The target is the C-terminal domain-containing protein NO VEIN, possibly just one domain of it. Its binding site is a largely helical surface, with hydrophobic and aromatic side chains flanked by lysines and arginines.

Target sequence: MREGSNVSDHTRNAQAIAKAWRSAVHELDPDRYQIEPLVGPDLDQRLDILDTETHTAYEFKVSGKNATGEFYKDIVKVIVWNRRHKKSIVRLVFITEEEWGRKYLNAPMPREYVKYLETHGLDVLVEYVRHA

The starting design, a 91-residue minibinder: MKLSKKVEELEKEIKELIKEIEEVKKELGDEDDEDFKDLIELFKIALKLYMNDDDDEVSDEEIEEILKLLIMMLKHFLKEVEEELKKKKKQ

The predicted pose of the binder on its target:
Amino acid sequence: MREGSNVSDHTRNAQAIAKAWRSAVHELDPDRYQIEPLVGPDLDQRLDILDTETHTAYEFKVSGKNATGEFYKDIVKVIVWNRRHKKSIVRLVFITEEEWGRKYLNAPMPREYVKYLETHGLDVLVEYVRHA
Amino acid sequence: MKLSKKVEELEKEIKELIKEIEEVKKELGDEDDEDFKDLIELFKIALKLYMNDDDDEVSDEEIEEILKLLIMMLKHFLKEVEEELKKKKKQ
């Protein structure tokens, strides 16, 4: 049995909230909120949600085995996107579960990169999924 | 247009870091890791896109800063995979 039986109630709730939010914003305004747009023509990599009005990319990080690699992947995805779309993303928001996010996204190494990116025109923010 | 010597030096460093990371991953037996392959391909694509400065849309200064950021990430990643290899060799 794979990850389904090992996923905590907090993680399942966060994943359900993320899925519901993605569907809700798309239904509300599908022209403004692009869901899983391709980053590059020869690479099957996608952003999670792109808000084309506020120029904000949202990435859901609610669990994972390789947090550092996923953090780098999302940053490089935005770097690639911005080169191809003339800096059309100015904000990257990680939507995360509080315990996981505080452990992995507030560590000194990711925070150092967040500061570096902010000085170069990309705001990187962490927001937490609310649990019932 | 010709890129500065500094940008070319940064490009060389990125390529060397990627090669070193790939060699460590091969020694770990993880060369078929699809998440790793995707990450490396993204770095290669980012490098190619910034080295191709059509119509001077990106300043040399911005190119240098992006390449330095890529180097910082690659150096950190290399340390992580080297530490993983050390653990594997110890049991």
């Amino acid at each position: 049995m794979r990850e389904g039986s090992n996923v905590s109630d907090h993680t399942r709730n966060a994943q359900a909230i993320a899925k519901a939010w993605r569907s809700a914003v798309h239904e509300l305004d599908p022209d403004r909120y692009q869901i899983e747009p391709l980053v590059g023509p020869d690479l099957d990599q996608r952003l999670d949600i792109l808000d084309t009005e506020t120029h904000t990319a949202y990435e859901f990080k609610v669990s994972g085995k390789n947090a550092t690699g996923e953090f780098y992947k999302d940053i490089v995805k935005v770097i690639v996107w911005n080169r191809r779309h003339k800096k059309s993303i100015v904000r990257l928001v990680f939507i995360t579960e509080e315990e996981w996010g505080r452990k992995y996204l507030n560590a000194p190494m990711p925070r150092e990169y967040v500061k570096y990116l902010e000085t170069h025109g990309l705001d990187v923010l962490v927001e937490y999924v609310r649990h019932a | 247009m010709k890129l500065s010597k500094k940008v070319e030096e940064l490009e060389k460093e990125i390529k060397e870091l990627i090669k070193e990371i790939e060699e460590v991953k091969k020694e770990l037996g993880d060369e078929d890791d699809e998440d790793f392959k995707d990450l490396i391909e993204l770095f290669k694509i980012a490098l190619k896109l910034y080295m191709n400065d059509d119509d001077d849309e990106v300043s040399d200064e911005e190119i240098e800063e992006i390449l330095k950021l890529l180097i910082m990430m690659l150096k950190h990643f290399l340390k992580e995979v080297e530490e993983e290899l050390k653990k594997k060799k110890k049991q």

The binder's second helix lies along the target's Lys73, Val76, Val80 and Arg83, while its third meets the target's Tyr72, Tyr113 and Tyr116. All structures and changes in binding here are predictions, not measurements. Each trial mutates the parent, the best binder so far, which is replaced only when a variant beats it.

## Trial 1

Is the I45V, K68E variant predicted to bind less well than the parent? No, just as well. The binder's smaller Val45 still rests against target Leu43 and Val80, and position 68 only grazes target Tyr116 with either charge.

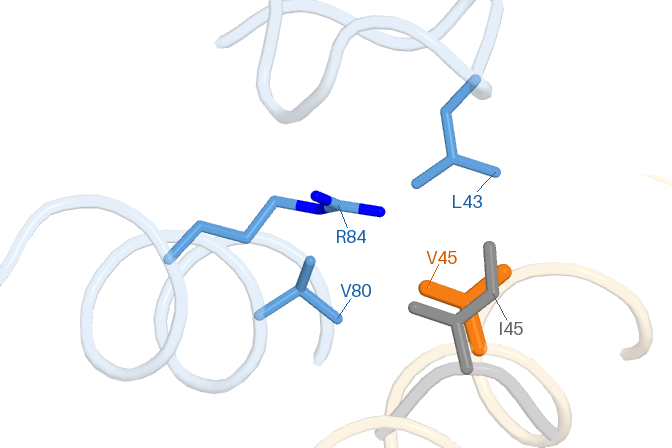
I45V beside target Leu43, Val80 and Arg84, with the old side chain gray, the new one orange and target residues blue. Dashes in these pictures mark polar contacts in a single prediction; a bond that most other predictions lack is treated as absent in the text.

## Trial 2

Is tighter or looser binding predicted after D35Q and Y50H? Much looser. The binder's Gln35 escapes a like-charge encounter with target Glu70, hydrogen-bonding to it instead, but loses the salt bridge to target Lys73. The binder's His50 keeps the tyrosine's contact with target Arg83 but not with Ile79. Either loss could be responsible.

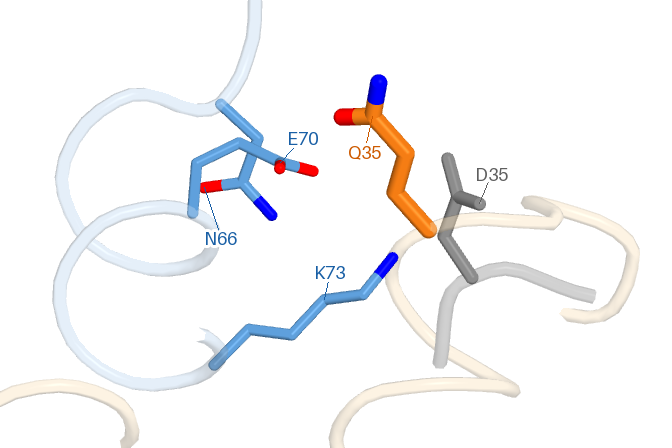
D35Q with target Asn66, Glu70 and Lys73.

## Trial 3

What is the computed verdict on I45V, L49D and K79A? Favourable; binding goes up, and this becomes the parent. In the second helix, Asp49 gives up leucine's packing on target Val80 for a salt bridge to target Arg84, and the binder's Asp53 newly pairs with target Arg83. Acids plausibly suit this basic patch, though Asp49 is not tested alone. The binder's Val45 keeps its contacts, and position 79 has no lasting ones.

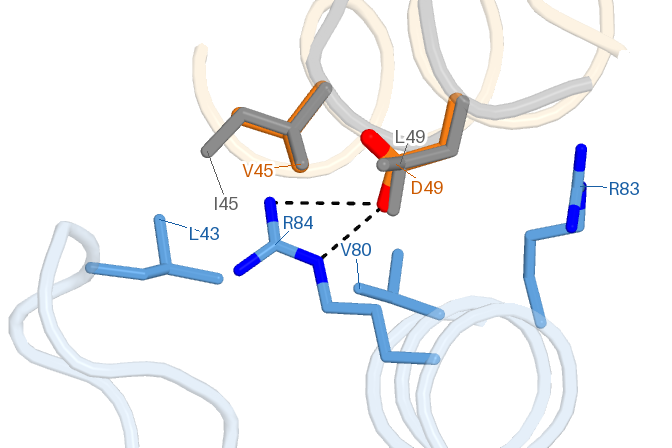
L49D and I45V with target Leu43, Val80, Arg83 and Arg84.

## Trial 4

With E62Q, H76M and F77K, would the binder be expected to hold on more firmly? No, far less firmly. In the third helix, Gln62 loses the salt bridge to target Lys87, and Met76 loses the hydrogen bond to target Tyr113. The binder's Lys77 still touches target Tyr72, but a charged chain may be a poor substitute for a ring there.

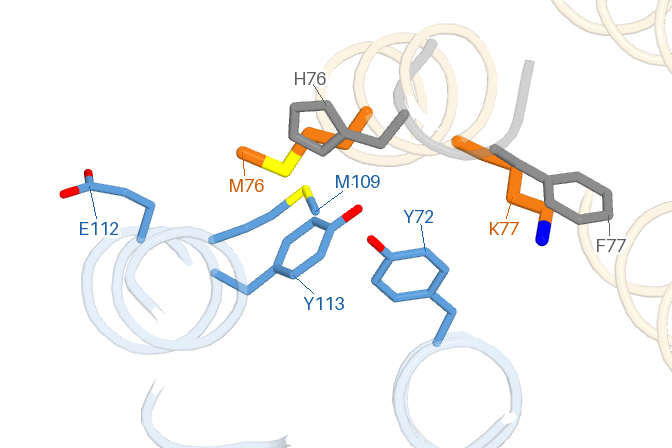
H76M and F77K with target Tyr72, Met109 and Tyr113.

## Trial 5

What should Y50L, D53P and I66T do to complex formation? It is predicted to be disfavoured. The binder's Leu50 loses both the packing and the backbone hydrogen bond that tyrosine makes with target Ile79, and its Pro53 cannot salt-bridge to target Arg83. The binder's Thr66 settles against target Ile79, apparently without compensating.

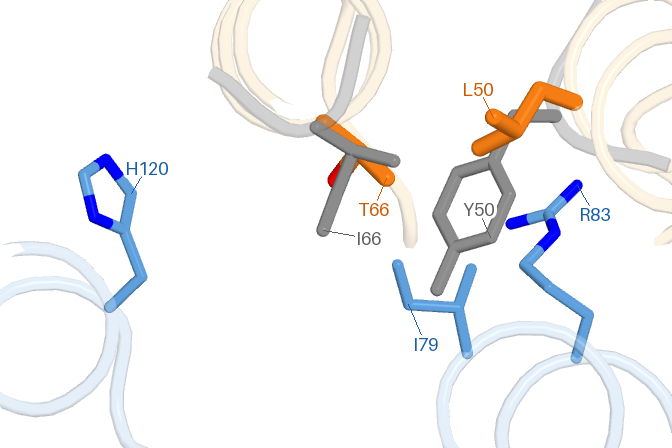
Y50L and I66T with target Ile79, Arg83 and His120.

## Trial 6

Is the predicted effect of E62R, I66V and F77L on affinity positive, negative or null? Null. The binder's Arg62 trades the salt bridge to target Lys87 for a hydrogen bond to the backbone of target His120. Its Val66, like isoleucine, only brushes target Ile79, and its Leu77 leaves target Tyr72. Neither lost contact seems essential.

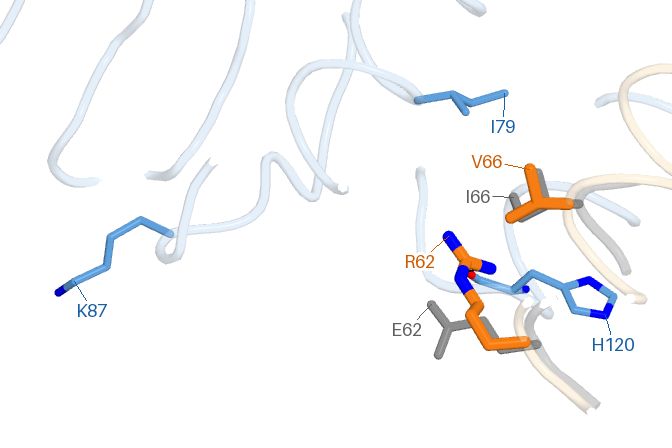
E62R and I66V with target Ile79, Lys87 and His120.

## Trial 7

Is the D49T, D53F variant predicted to bind less well than the parent? Yes, far less well. The binder's Thr49 and Phe53 both still touch the target, but their salt bridges, to Arg84 and Arg83 respectively, are gone. Removing both acids together may be more than packing can repay.

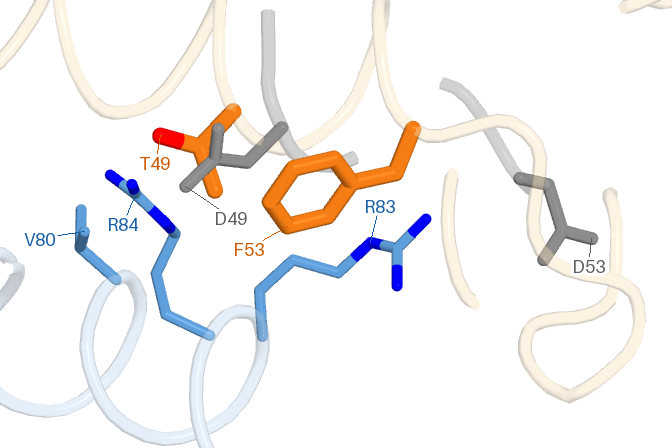
D49T and D53F with target Val80, Arg83 and Arg84.

## Trial 8

Does the prediction show tighter or looser binding after D49Q and L69M? Much looser. The binder's Gln49 offers target Arg84 a hydrogen bond in place of a salt bridge, and its backbone no longer bonds to target Arg83. In the third helix, Met69 keeps target Ile79 and Leu117 but loses Tyr116. Both changes may contribute.

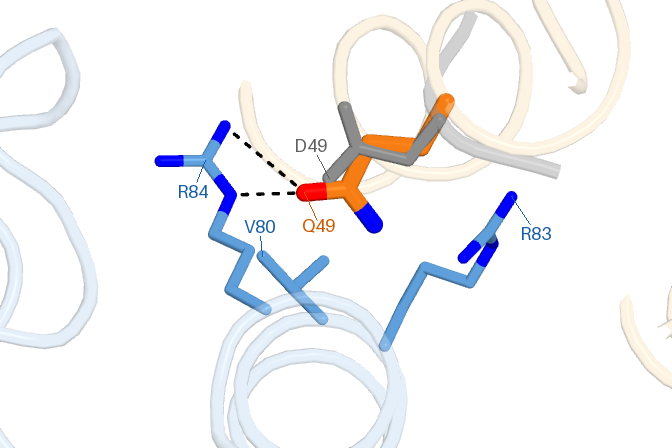
D49Q with target Val80, Arg83 and Arg84.

## Trial 9

What is the computed verdict on D38E, L42Y and L69M? Unfavourable; binding goes down. The binder's Glu38 preserves a salt bridge to target Lys73. Its Tyr42 meets the same target residues as leucine, including Val76 and Lys77, though the bulkier ring may fit less comfortably. Its Met69 again sheds a contact, this time with target Ile79.

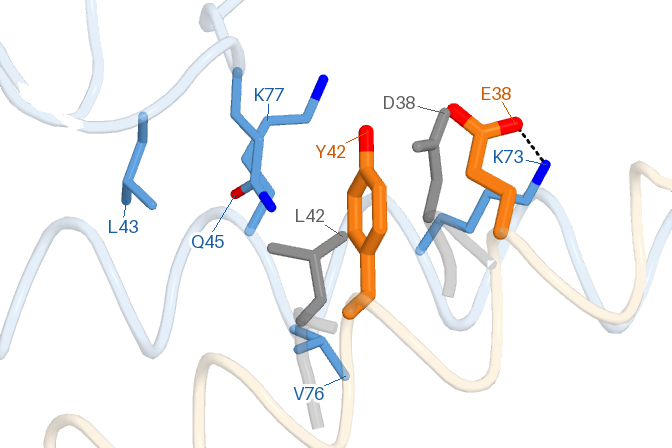
L42Y and D38E with target Gln45, Lys73, Val76 and Lys77.

## Trial 10

With L39N and E41M, would the binder be expected to hold on more firmly? No, about as firmly as before. In the second helix, Asn39 swaps packing on target Tyr72 for a hydrogen bond to the backbone of target Lys73, while Met41 gains a contact with target Gln45. The salt bridge from binder Asp53 to target Arg83 also disappears, so it seems individually dispensable.

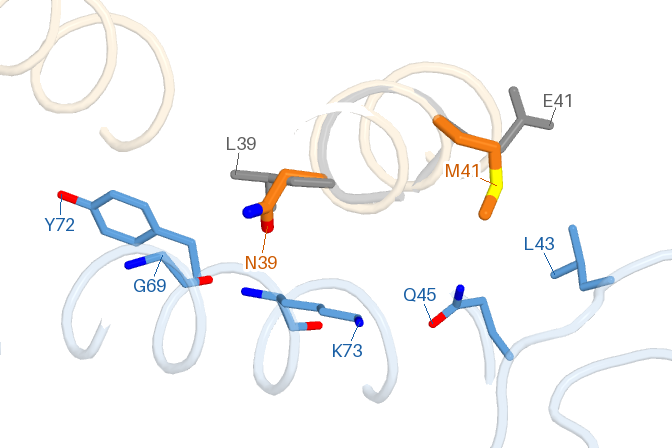
L39N and E41M with target Gln45, Tyr72 and Lys73.

## Trial 11

What should E57Y, H76R and F77Y do to complex formation? They are predicted to leave it unaffected. In the binder's loop, Tyr57 exchanges a salt bridge to target Lys86 for a hydrogen bond to the backbone of target Arg83. The binder's Arg76 shifts from target Tyr113 to Tyr72, and its Tyr77 keeps a ring against that same Tyr72. The exchanges may balance out.

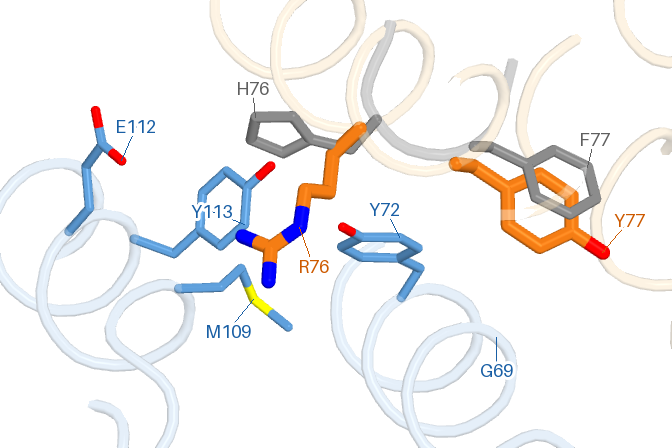
H76R and F77Y with target Tyr72, Met109 and Tyr113.

## Trial 12

Is the predicted effect of L42V and E65D on affinity positive, negative or null? Positive, and this becomes the parent. The binder's Val42 releases target Lys73 and picks up Leu43, keeping Gln45, Val76 and Lys77. Where glutamate only skimmed the target, the binder's Asp65 nestles against Tyr116 and hydrogen-bonds to His120. Shorter side chains may let both helices seat better, though their shares cannot be separated.

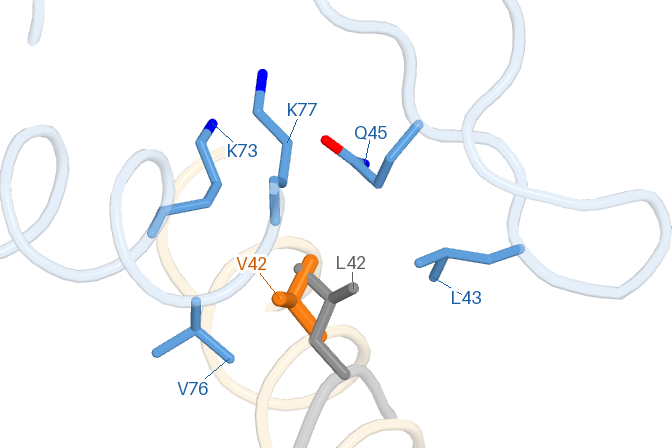
L42V with target Leu43, Gln45, Lys73, Val76 and Lys77.

## Trial 13

Is the D30R, Y50R variant predicted to bind less well than the parent? Yes, far less well, and its placement on the target is too uncertain to read contacts from. The binder's Asp30 has no lasting contact in the parent, whereas its Tyr50 lies against target Ile79 and Arg83. An arginine there could be repelled by the basic patch.

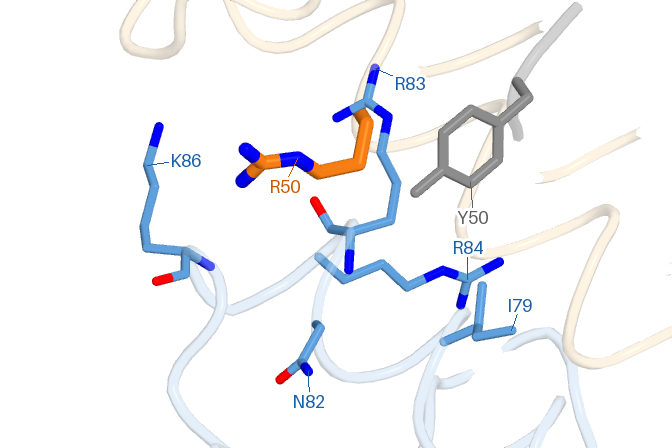
Y50R, laid onto the parent's pose, with target Ile79, Arg83, Arg84 and Lys86.

## Trial 14

Is tighter or looser binding predicted after E41Q, D49L and I66T? Neither, really. The binder's Leu49 forfeits the salt bridge to target Arg84 but regains packing on Val80, suggesting that a good hydrophobic fit can stand in for the charge. Binder positions 41 and 66 keep their contacts with target Leu43 and, faintly, Ile79.

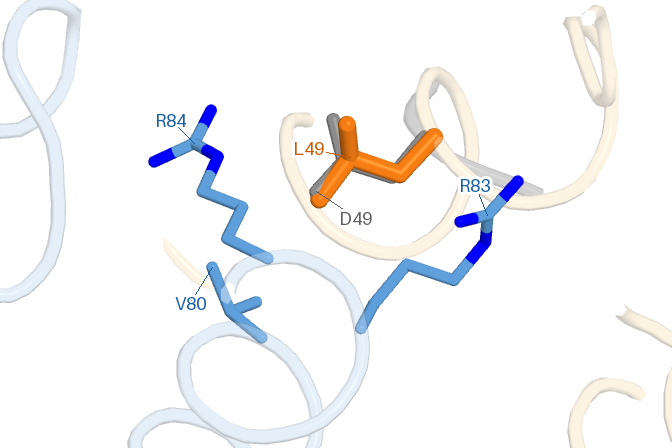
D49L with target Val80, Arg83 and Arg84.

## Trial 15

What is the computed verdict on V58I, D60Q and H76D? Neutral; binding is flat. The binder's Ile58 leans on target Arg83 as valine does, and position 60 stays out of the interface. Its Asp76 leaves target Thr68 but hydrogen-bonds to both Tyr72 and Tyr113, so this spot appears to accept varied polar groups.

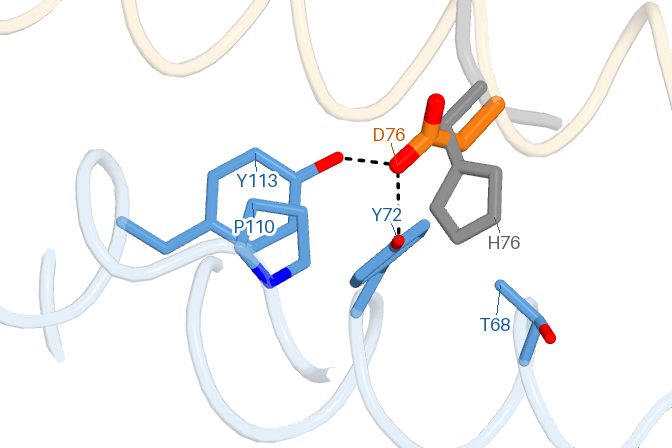
H76D with target Thr68, Tyr72 and Tyr113.

## Trial 16

With L39F, K48R and L69I, would the binder be expected to hold on more firmly? Yes, more firmly, and this becomes the parent. The binder's Arg48 reaches target Asp42 for a new salt bridge, despite the like charge of target Arg84 nearby. Its Ile69 adds target Tyr116 to contacts with Tyr113 and Leu117, while its Phe39 keeps target Gly69 and drops Lys73. The new charge pair and broader packing are both plausible causes.

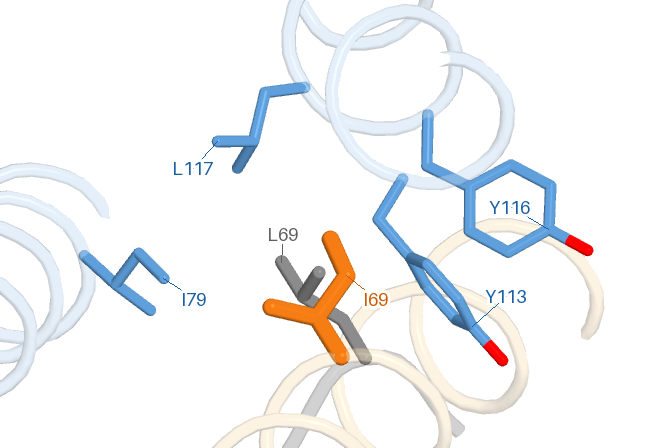
L69I with target Ile79, Tyr113, Tyr116 and Leu117.

## Trial 17

What should Y50W, I69L and F77M do to complex formation? It is predicted to be disfavoured. The binder's Trp50 and Leu69 touch the same target residues as their predecessors, and its Met77 keeps target Asn66 but loses Gly69. These small contact changes do not clearly explain the decline.

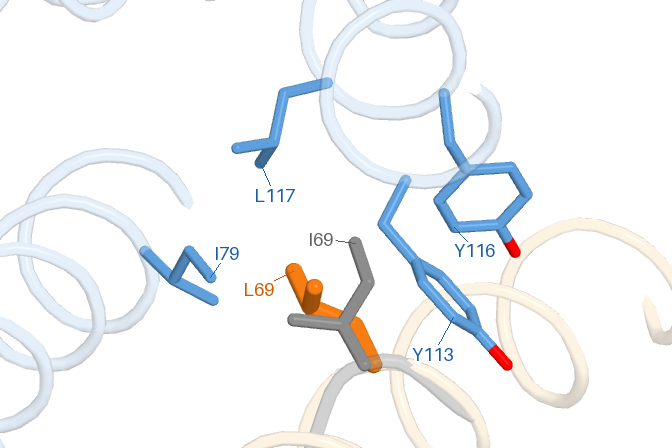
I69L with target Ile79, Tyr113, Tyr116 and Leu117.

## The best design and its lessons

The best design comes from trial 16 and carries L39F, L42V, I45V, K48R, L49D, E65D, L69I and K79A. It is predicted to bind far better than the start, with a confidently modelled interface.

Its sequence: MKLSKKVEELEKEIKELIKEIEEVKKELGDEDDEDFKDFIEVFKVALRDYMNDDDDEVSDEEIEDILKILIMMLKHFLAEVEEELKKKKKQ

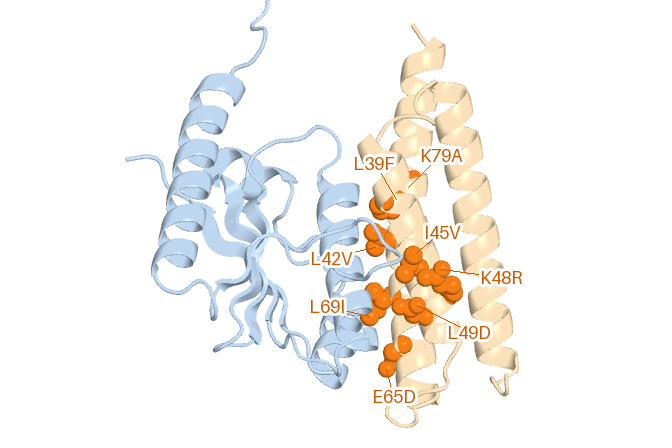
The whole final complex, with the target pale blue, the binder pale orange and side chains that differ from the start as orange spheres.

Because mutations come in groups, each preference is an inference. The predictions favour compact hydrophobic side chains at the centre: binder Val42 and Val45 against target Leu43, Val76 and Val80, and binder Ile69 against target Tyr113, Tyr116 and Leu117. They also favour keeping binder Tyr50 on target Ile79 and Arg83, since every variant replacing it fares worse.

Around that core, they favour complementary polar partners: binder Arg48 for target Asp42, binder Asp65 for target His120, and binder Asp49 for target Arg84, although leucine also serves at 49. Binder positions 39, 41, 66 and 76 look more forgiving.

The predictions argue against tyrosine at binder position 42, methionine at 69, neutral polar residues at 49, and stripping several acids from the surface that faces the target's arginines.